# Mutating a minibinder against integrase regulator R

The target is integrase regulator R, or possibly one domain of it.

Target sequence: MNRNEPGPSTAGWLTQEAYRQFEHTASLKGLLQPFKGKGELESLAQLARSIEAQLAELMTRLEQSARHAPYSLLNLRLARQSTGAGSTFLRWRSRDFSRMGVNVWADQMNNPTHSPSLRQALYHAEIDRIALNLQMSVTHSLYRQAVECAGKMTLAEELLRQFPNPRSIQHEHSFHR

Starting binder: MTREEIEEKFNRNLADLFAAAHEFFKKNPGDDKAYKKYLQEGLLKVFAKYFADLREAGLSPNQ

In silico complex, binder last:
Amino acid sequence: MNRNEPGPSTAGWLTQEAYRQFEHTASLKGLLQPFKGKGELESLAQLARSIEAQLAELMTRLEQSARHAPYSLLNLRLARQSTGAGSTFLRWRSRDFSRMGVNVWADQMNNPTHSPSLRQALYHAEIDRIALNLQMSVTHSLYRQAVECAGKMTLAEELLRQFPNPRSIQHEHSFHR
Amino acid sequence: MTREEIEEKFNRNLADLFAAAHEFFKKNPGDDKAYKKYLQEGLLKVFAKYFADLREAGLSPNQ
């Protein structure tokens, strides 16, 4: 009975090639927001949101990759899960969803019948899952900070507008030198 | 530089950052704090360069 193990699958899923989608992402043209003093923070928030969408697409690719050789026969899958804060992350799960979390993956690593190449592939898959989750976490944190800062600047601008510059009072007092 | 060239550079720098950060994590898999710091500092540098390029070209960040 022949086992056909693809060579590149042991290097993990998130290669430099996988990140090439960022180089070919749709243009940032068409982001039509009025430029204001806080304009760069608003643009940063929009860019961070776009990056989160690209990371979510990579998460979908990892979910799909976990369904194929060499993982396809394992009682192991990936699931994307949302947080209450609007972020998302990948979790390991059993095929029937009865178990969730890293212990599902660890049981596969601890199976003494797995080949060295399958064990290496499982290791790189876990590294990719952790790395991608951290990329999402950092990007989402940046998004939230930019939105908060821009909101504070908007409030400051609105308050300033409510209290007009006293320049007209200075004109009425007309000190000629 | 044109806006298109600046956006292509930004997307390339972004892809390079994420790929480089991932390679850093593969070499230091137990150090989540160092990885997060690498990413956060890198993202801020990529954004700062993008906005600096727009300013030098006389372009707005949203046009």

All structures and binding outcomes here are computed predictions rather than measurements.

## Arg3→Leu and Leu14→Gln

Which way do Arg3→Leu and Leu14→Gln shift affinity? Downward, the prediction says. In the binder's first helix, Leu3 gains contact with target Leu32, but Gln14 only grazes target Phe22 and Ile51, where leucine packed. A polar amide probably suits that hydrophobic patch poorly. The starting design remains the current lead.

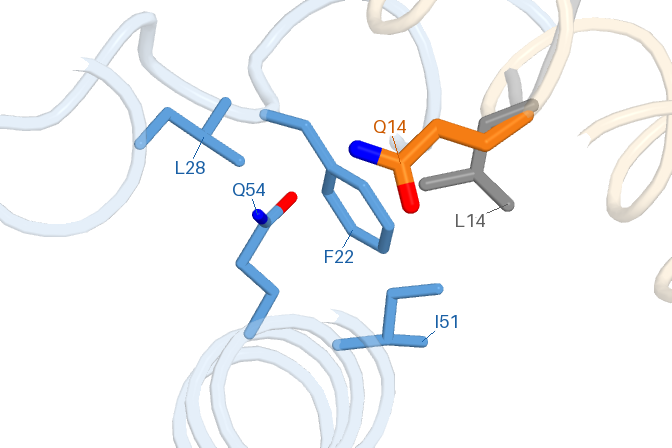
Leu14→Gln near target Phe22, Leu28, Ile51 and Gln54, with the old side chain gray, the new one orange and target residues blue. In every panel, a dashed line is a polar contact in that particular model; the discussion ignores those that don't recur across predictions.

## Gln40→Ala and Phe51→Leu

Do Gln40→Ala and Phe51→Leu, in the second helix, weaken or strengthen binding? They greatly weaken predicted binding. Binder position 40 makes little contact either way. Phe51, however, lay against target Glu40, Ser43 and Leu44, and leucine trades these for target Phe35. Losing the broad ring is the likelier cause.

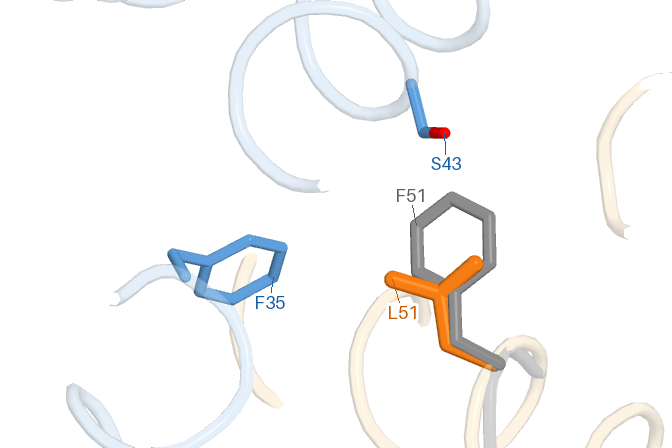
Phe51→Leu near target Phe35 and Ser43, with the old binder laid onto the new pose.

## Ser60→Phe and Gln63→Phe

What would you anticipate from Ser60→Phe and Gln63→Phe in the binder's tail? A steep decline in predicted binding. Neither original residue had a steady contact. Phe60 still has none, while Phe63 reaches target His24, Ser43, Gln46 and Leu47. The binder shifts, and its Pro61 loses both packing on target Glu40 and a backbone hydrogen bond to target Ser43, which may outweigh the gains.

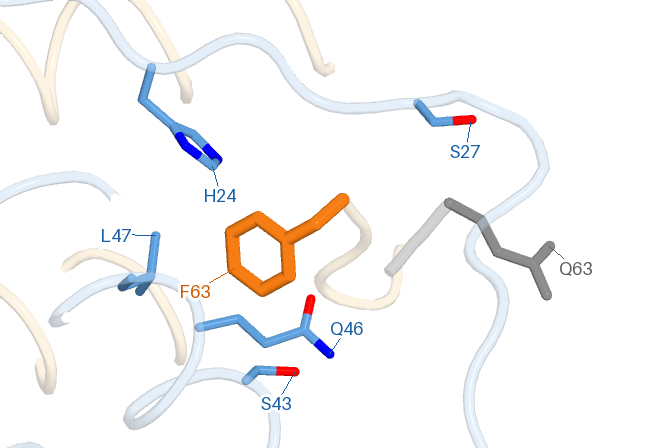
Gln63→Phe near target His24, Ser43, Gln46 and Leu47, with the old binder laid onto the new pose.

## Leu14→Gln and Phe18→Lys

Is a variant with Leu14→Gln and Phe18→Lys an improvement or a regression? A large predicted regression, with no reliable bound structure. Binder Phe18 had nestled among target Tyr19, Ile51, Leu55 and Gln135. Putting a charge there, a helical turn from another polar replacement, probably spoils a largely hydrophobic interface.

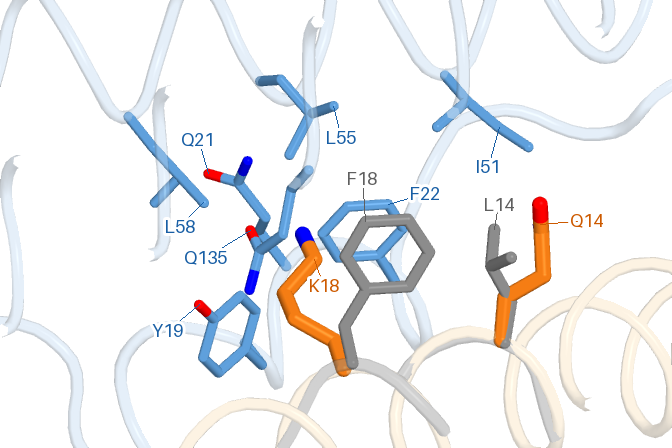
Phe18→Lys and Leu14→Gln near target Tyr19, Phe22, Ile51, Leu55 and Gln135, with the variant laid onto the earlier pose.

## Ala19→Arg and Asn62→Phe

In which direction do Ala19→Arg and Asn62→Phe move affinity? Neither; predicted affinity holds about level. The tail's Phe62 rests on target Gly39, Glu42 and Ser43, where asparagine made only glancing contacts. Meanwhile the binder shifts, and Arg19 loses alanine's contact with target Gln16. Gains and losses may cancel, and neither mutation is kept.

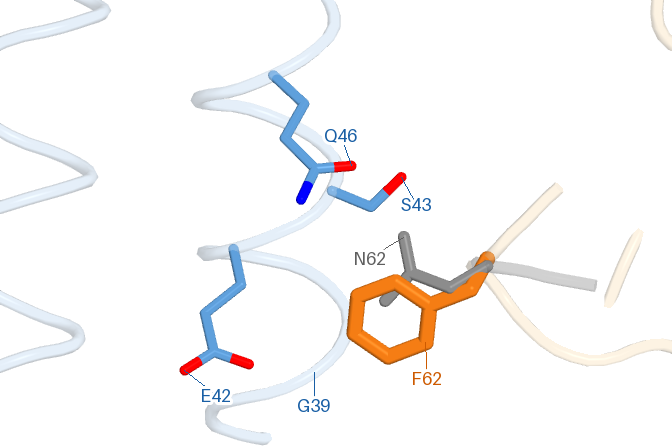
Asn62→Phe near target Gly39, Glu42, Ser43 and Gln46, with the old binder laid onto the new pose.

## Leu14→Phe and Asn62→Leu

Do Leu14→Phe and Asn62→Leu loosen or tighten binding? Predicted binding is steady, so the current lead stays. Binder Phe14 keeps leucine's partners, target Phe22 and Ile51, suggesting that hydrophobic character matters more here than exact shape. Leu62 settles on target Gly39, Glu42 and Ser43 without evident benefit.

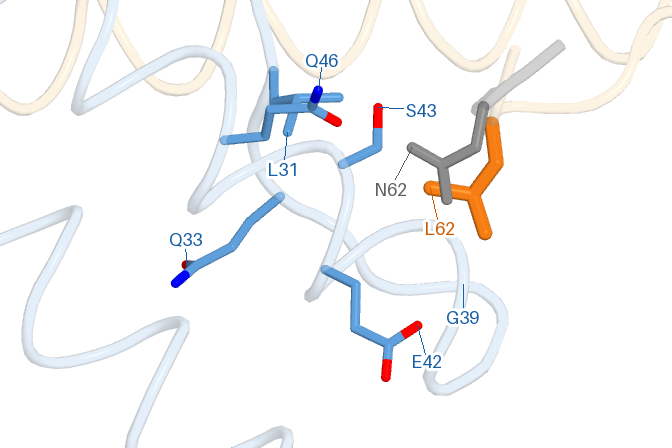
Asn62→Leu near target Gly39, Glu42, Ser43 and Gln46.

## Gln40→Met and Tyr50→Lys

If you tried Gln40→Met and Tyr50→Lys, what would you expect? Essentially no change in predicted binding. Binder Met40 reaches target Leu28, Val138 and Leu142, where glutamine made little contact, and Lys50 keeps tyrosine's contact with target Leu47. Binder His22 and Tyr35 stop packing on target Ala131, perhaps offsetting the gain. The pair is set aside.

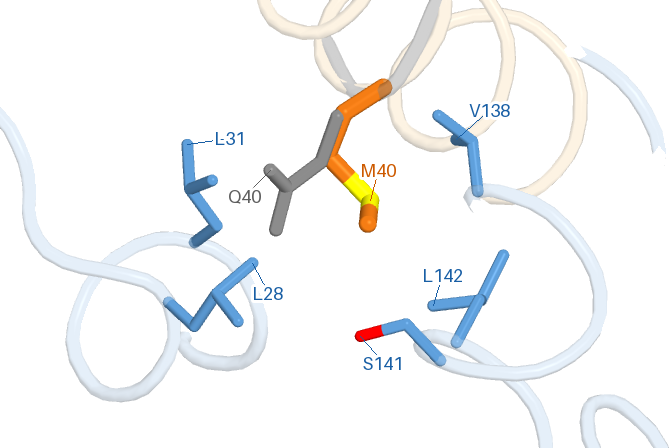
Gln40→Met near target Leu28, Val138 and Leu142, with the old binder laid onto the new pose.

## Tyr35→Phe and Leu39→Asp

Do Tyr35→Phe and Leu39→Asp improve on the current lead or fall behind it? They are predicted to perform on par, and are not kept. Without its hydroxyl, binder residue 35 loses hydrogen bonds to target Gln135 and the backbone of Ala131, though the ring packs on Leu134 and Gln135. Binder Asp39 retains target Val138 but loses Gln135. The contacts do not explain why this costs so little.

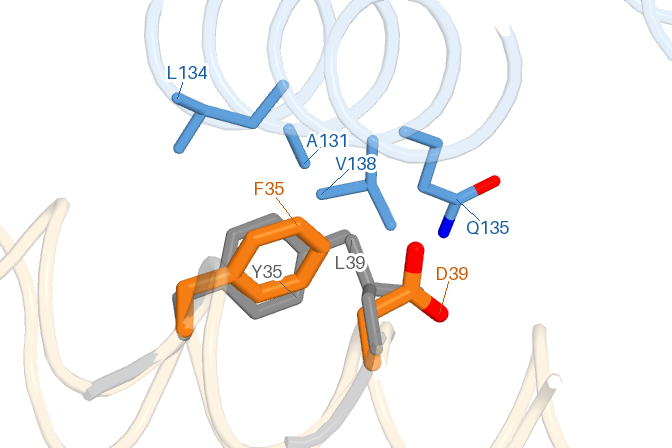
Tyr35→Phe and Leu39→Asp near target Ala131, Leu134, Gln135 and Val138, with the old binder laid onto the new pose.

## Glu7→Asn and Phe51→Val

Where do Glu7→Asn and Phe51→Val send affinity? Sharply downward, by prediction. Binder Asn7 loses glutamate's contact with target Leu28. Val51, like leucine before it, touches target Phe35 instead of Glu40, Ser43 and Leu44, and binder Pro61 loses its backbone hydrogen bond. Both smaller replacements point to a need for the ring, although neither was tried alone.

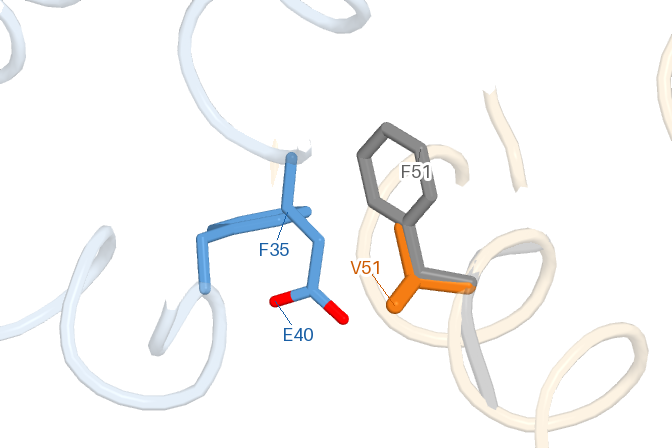
Phe51→Val near target Phe35 and Glu40, with the old binder laid onto the new pose.

## Glu4→Lys and Phe25→His

Is binding weaker or stronger with Glu4→Lys and Phe25→His? Weaker, in the model. Binder residue 4 loses only a faint contact with target Lys29. At the far end of the first helix, His25 keeps phenylalanine's partners, target Ile127, Ile130 and Ala131, and adds a hydrogen bond to the backbone of Ile127. That bond may not repay burying a more polar ring.

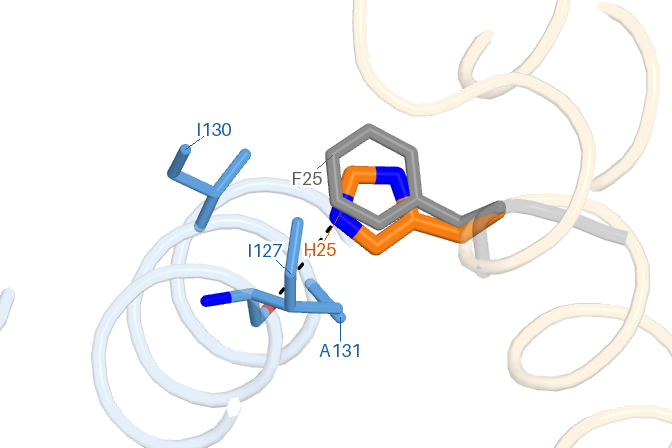
Phe25→His near target Ile127, Ile130 and Ala131, with the old binder laid onto the new pose.

## Phe18→Tyr and Phe25→Leu

What outcome would you anticipate for Phe18→Tyr and Phe25→Leu? A decline in predicted binding. Binder Tyr18 hydrogen-bonds to target Thr139 and, through its backbone, to Gln135, but loses target Tyr19. The smaller Leu25 no longer reaches target Ile127. Either loss of packing could be responsible.

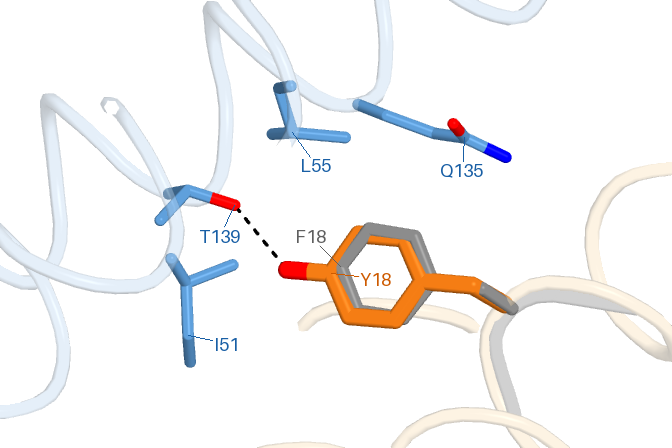
Phe18→Tyr near target Ile51, Leu55, Gln135 and Thr139, with the old binder laid onto the new pose.

## Glu7→Lys and Gln40→Glu

Are Glu7→Lys and Gln40→Glu a step forward or back? A predicted step forward, and this variant becomes the current lead. Binder Lys7 gives up target Leu28, while Glu40 packs on target Val138, which glutamine only brushed. The binder shifts: its Leu39 gains target Leu134 and its Pro61 gains target Gly39, though other contacts lapse. No new salt bridge appears, and the contacts offer no clear explanation.

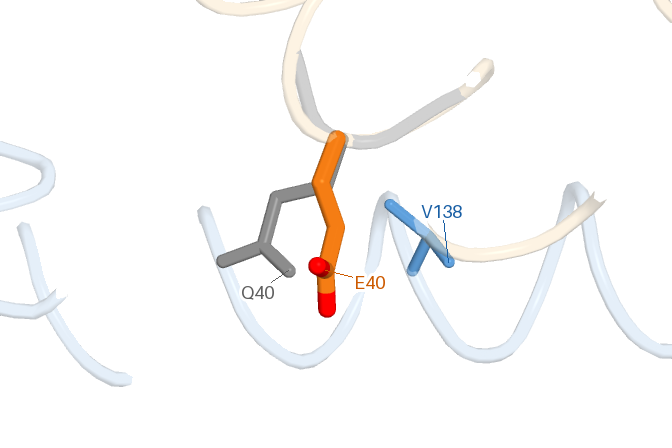
Gln40→Glu near target Val138, with the old binder laid onto the new pose.

## Asp32→Met and Phe47→Asp

Which way does affinity go with Asp32→Met and Phe47→Asp? Far downward, the model predicts. Binder Met32 packs on target Ile130 and Leu134, which aspartate hardly met. But binder Phe47 had filled a hydrophobic pocket of target Phe35, Leu44, Leu47, Ile51 and Leu142. Asp47 abandons it for a salt bridge with target Lys36 as the binder shifts, probably a poor exchange.

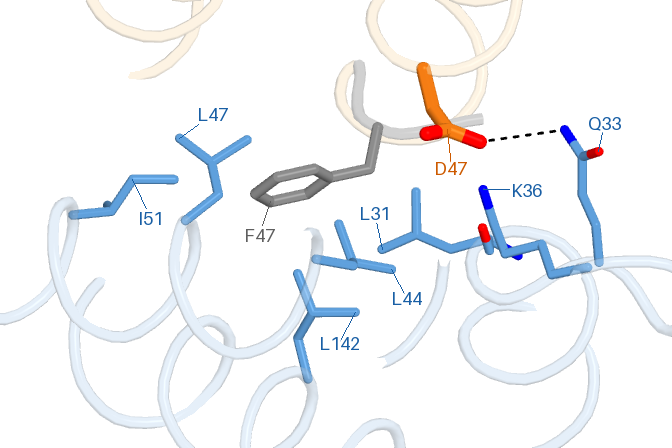
Phe47→Asp near target Lys36, Leu44, Leu47, Ile51 and Leu142.

## Asp32→Leu and Leu39→Met

Do Asp32→Leu and Leu39→Met weaken or strengthen binding? They strengthen predicted binding, and both join the current lead. Early in the second helix, binder Leu32 turns a glancing contact with target Leu134 into packing, while Met39 keeps leucine's partners, target Leu134, Gln135 and Val138. Binder Phe18 gains target Leu55 and a backbone hydrogen bond to Gln135, and binder Leu43 reaches target Thr139. Better hydrophobic coverage plausibly helps, but the credit cannot be divided.

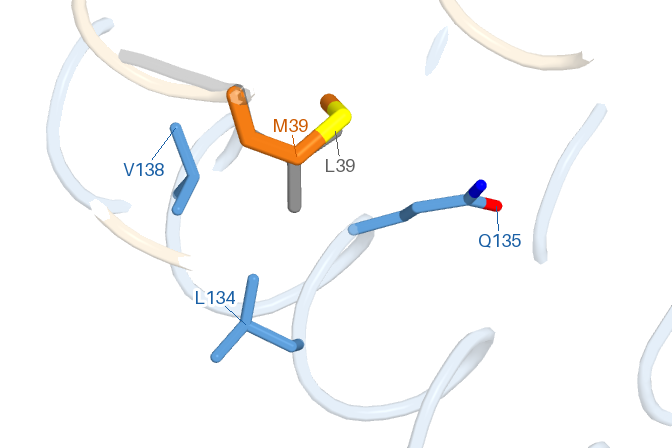
Leu39→Met near target Leu134, Gln135 and Val138.

## Lys37→Arg and Asn62→Leu

What would you expect of Lys37→Arg and Asn62→Leu? Essentially unchanged predicted binding, so neither is kept. Binder position 37 has no stable target contact before or after. Leu62 loses asparagine's contact with target Gly39, again suggesting that this tail position matters little.

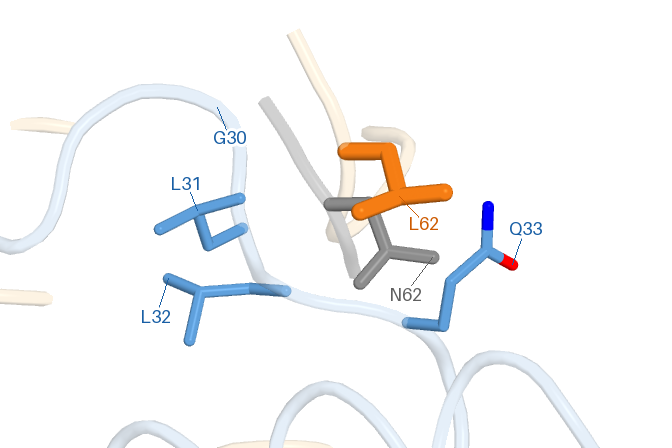
Asn62→Leu near target Gly30, Leu31, Leu32 and Gln33, with the old binder laid onto the new pose.

## Lys37→Arg and Ala48→Ile

Is the Lys37→Arg and Ala48→Ile variant an improvement or a regression? Neither; it is predicted to match the current lead, which stays. Binder Arg37 again finds no partner. Ile48 packs against the target's loop at Pro34 and Phe35, which alanine only skimmed, with no apparent reward.

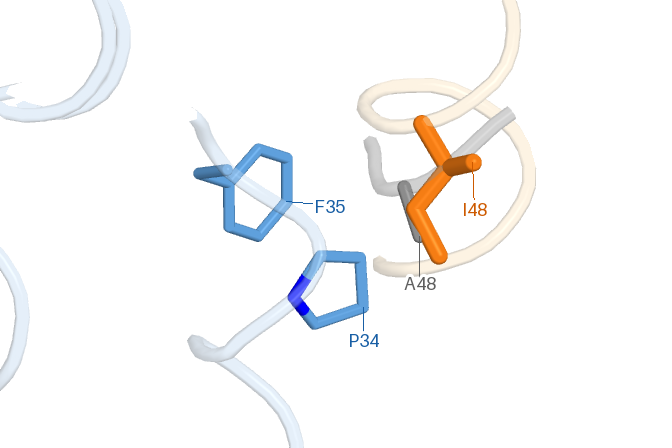
Ala48→Ile near target Pro34 and Phe35.

## What this target wants from a binder

The best design carries Glu7→Lys, Asp32→Leu, Leu39→Met and Gln40→Glu. It is predicted to bind far better than the start, with a confidently modelled interface.

Final binder: MTREEIKEKFNRNLADLFAAAHEFFKKNPGDLKAYKKYMEEGLLKVFAKYFADLREAGLSPNQ

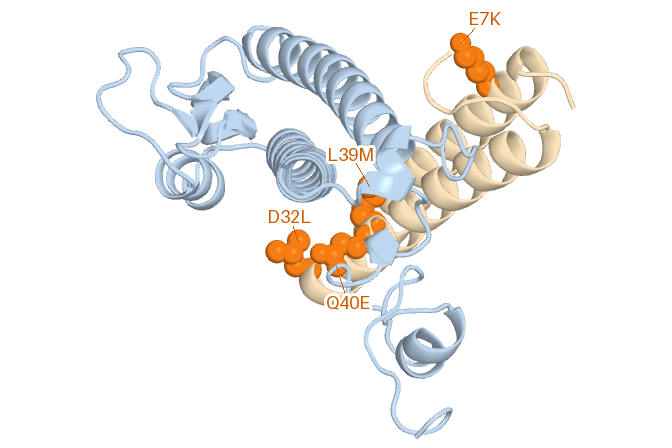
The final complex, with the target pale blue, the binder pale orange and side chains that differ from the start as orange spheres.

The predictions favor a broad hydrophobic face across both binder helices. Binder Phe18 covers target Ile51 and Leu55, Phe25 covers target Ile127 and Ile130, and Phe47 and Phe51 meet target Phe35 and Leu44. Every variant replacing one of these rings fared worse, though always alongside another mutation. Binder position 14 accepts leucine or phenylalanine, while Leu32, Met39 and Glu40 together suit the target helix bearing Leu134 and Val138.

Polar contacts persist from binder His22 to target Asp128, binder Arg55 to target Glu40, and the backbone of binder Pro61 to target Ser43. The hydrogen bonds of binder Tyr35 appear more dispensable.

The predictions argue against polar side chains at binder positions 14, 18, 25 and 47, smaller ones at 51, and bulky tail additions that displace Pro61. Extra packing at 48 or 62 brings no predicted gain, and new hydrogen bonds or salt bridges do not appear to compensate for lost hydrophobic packing.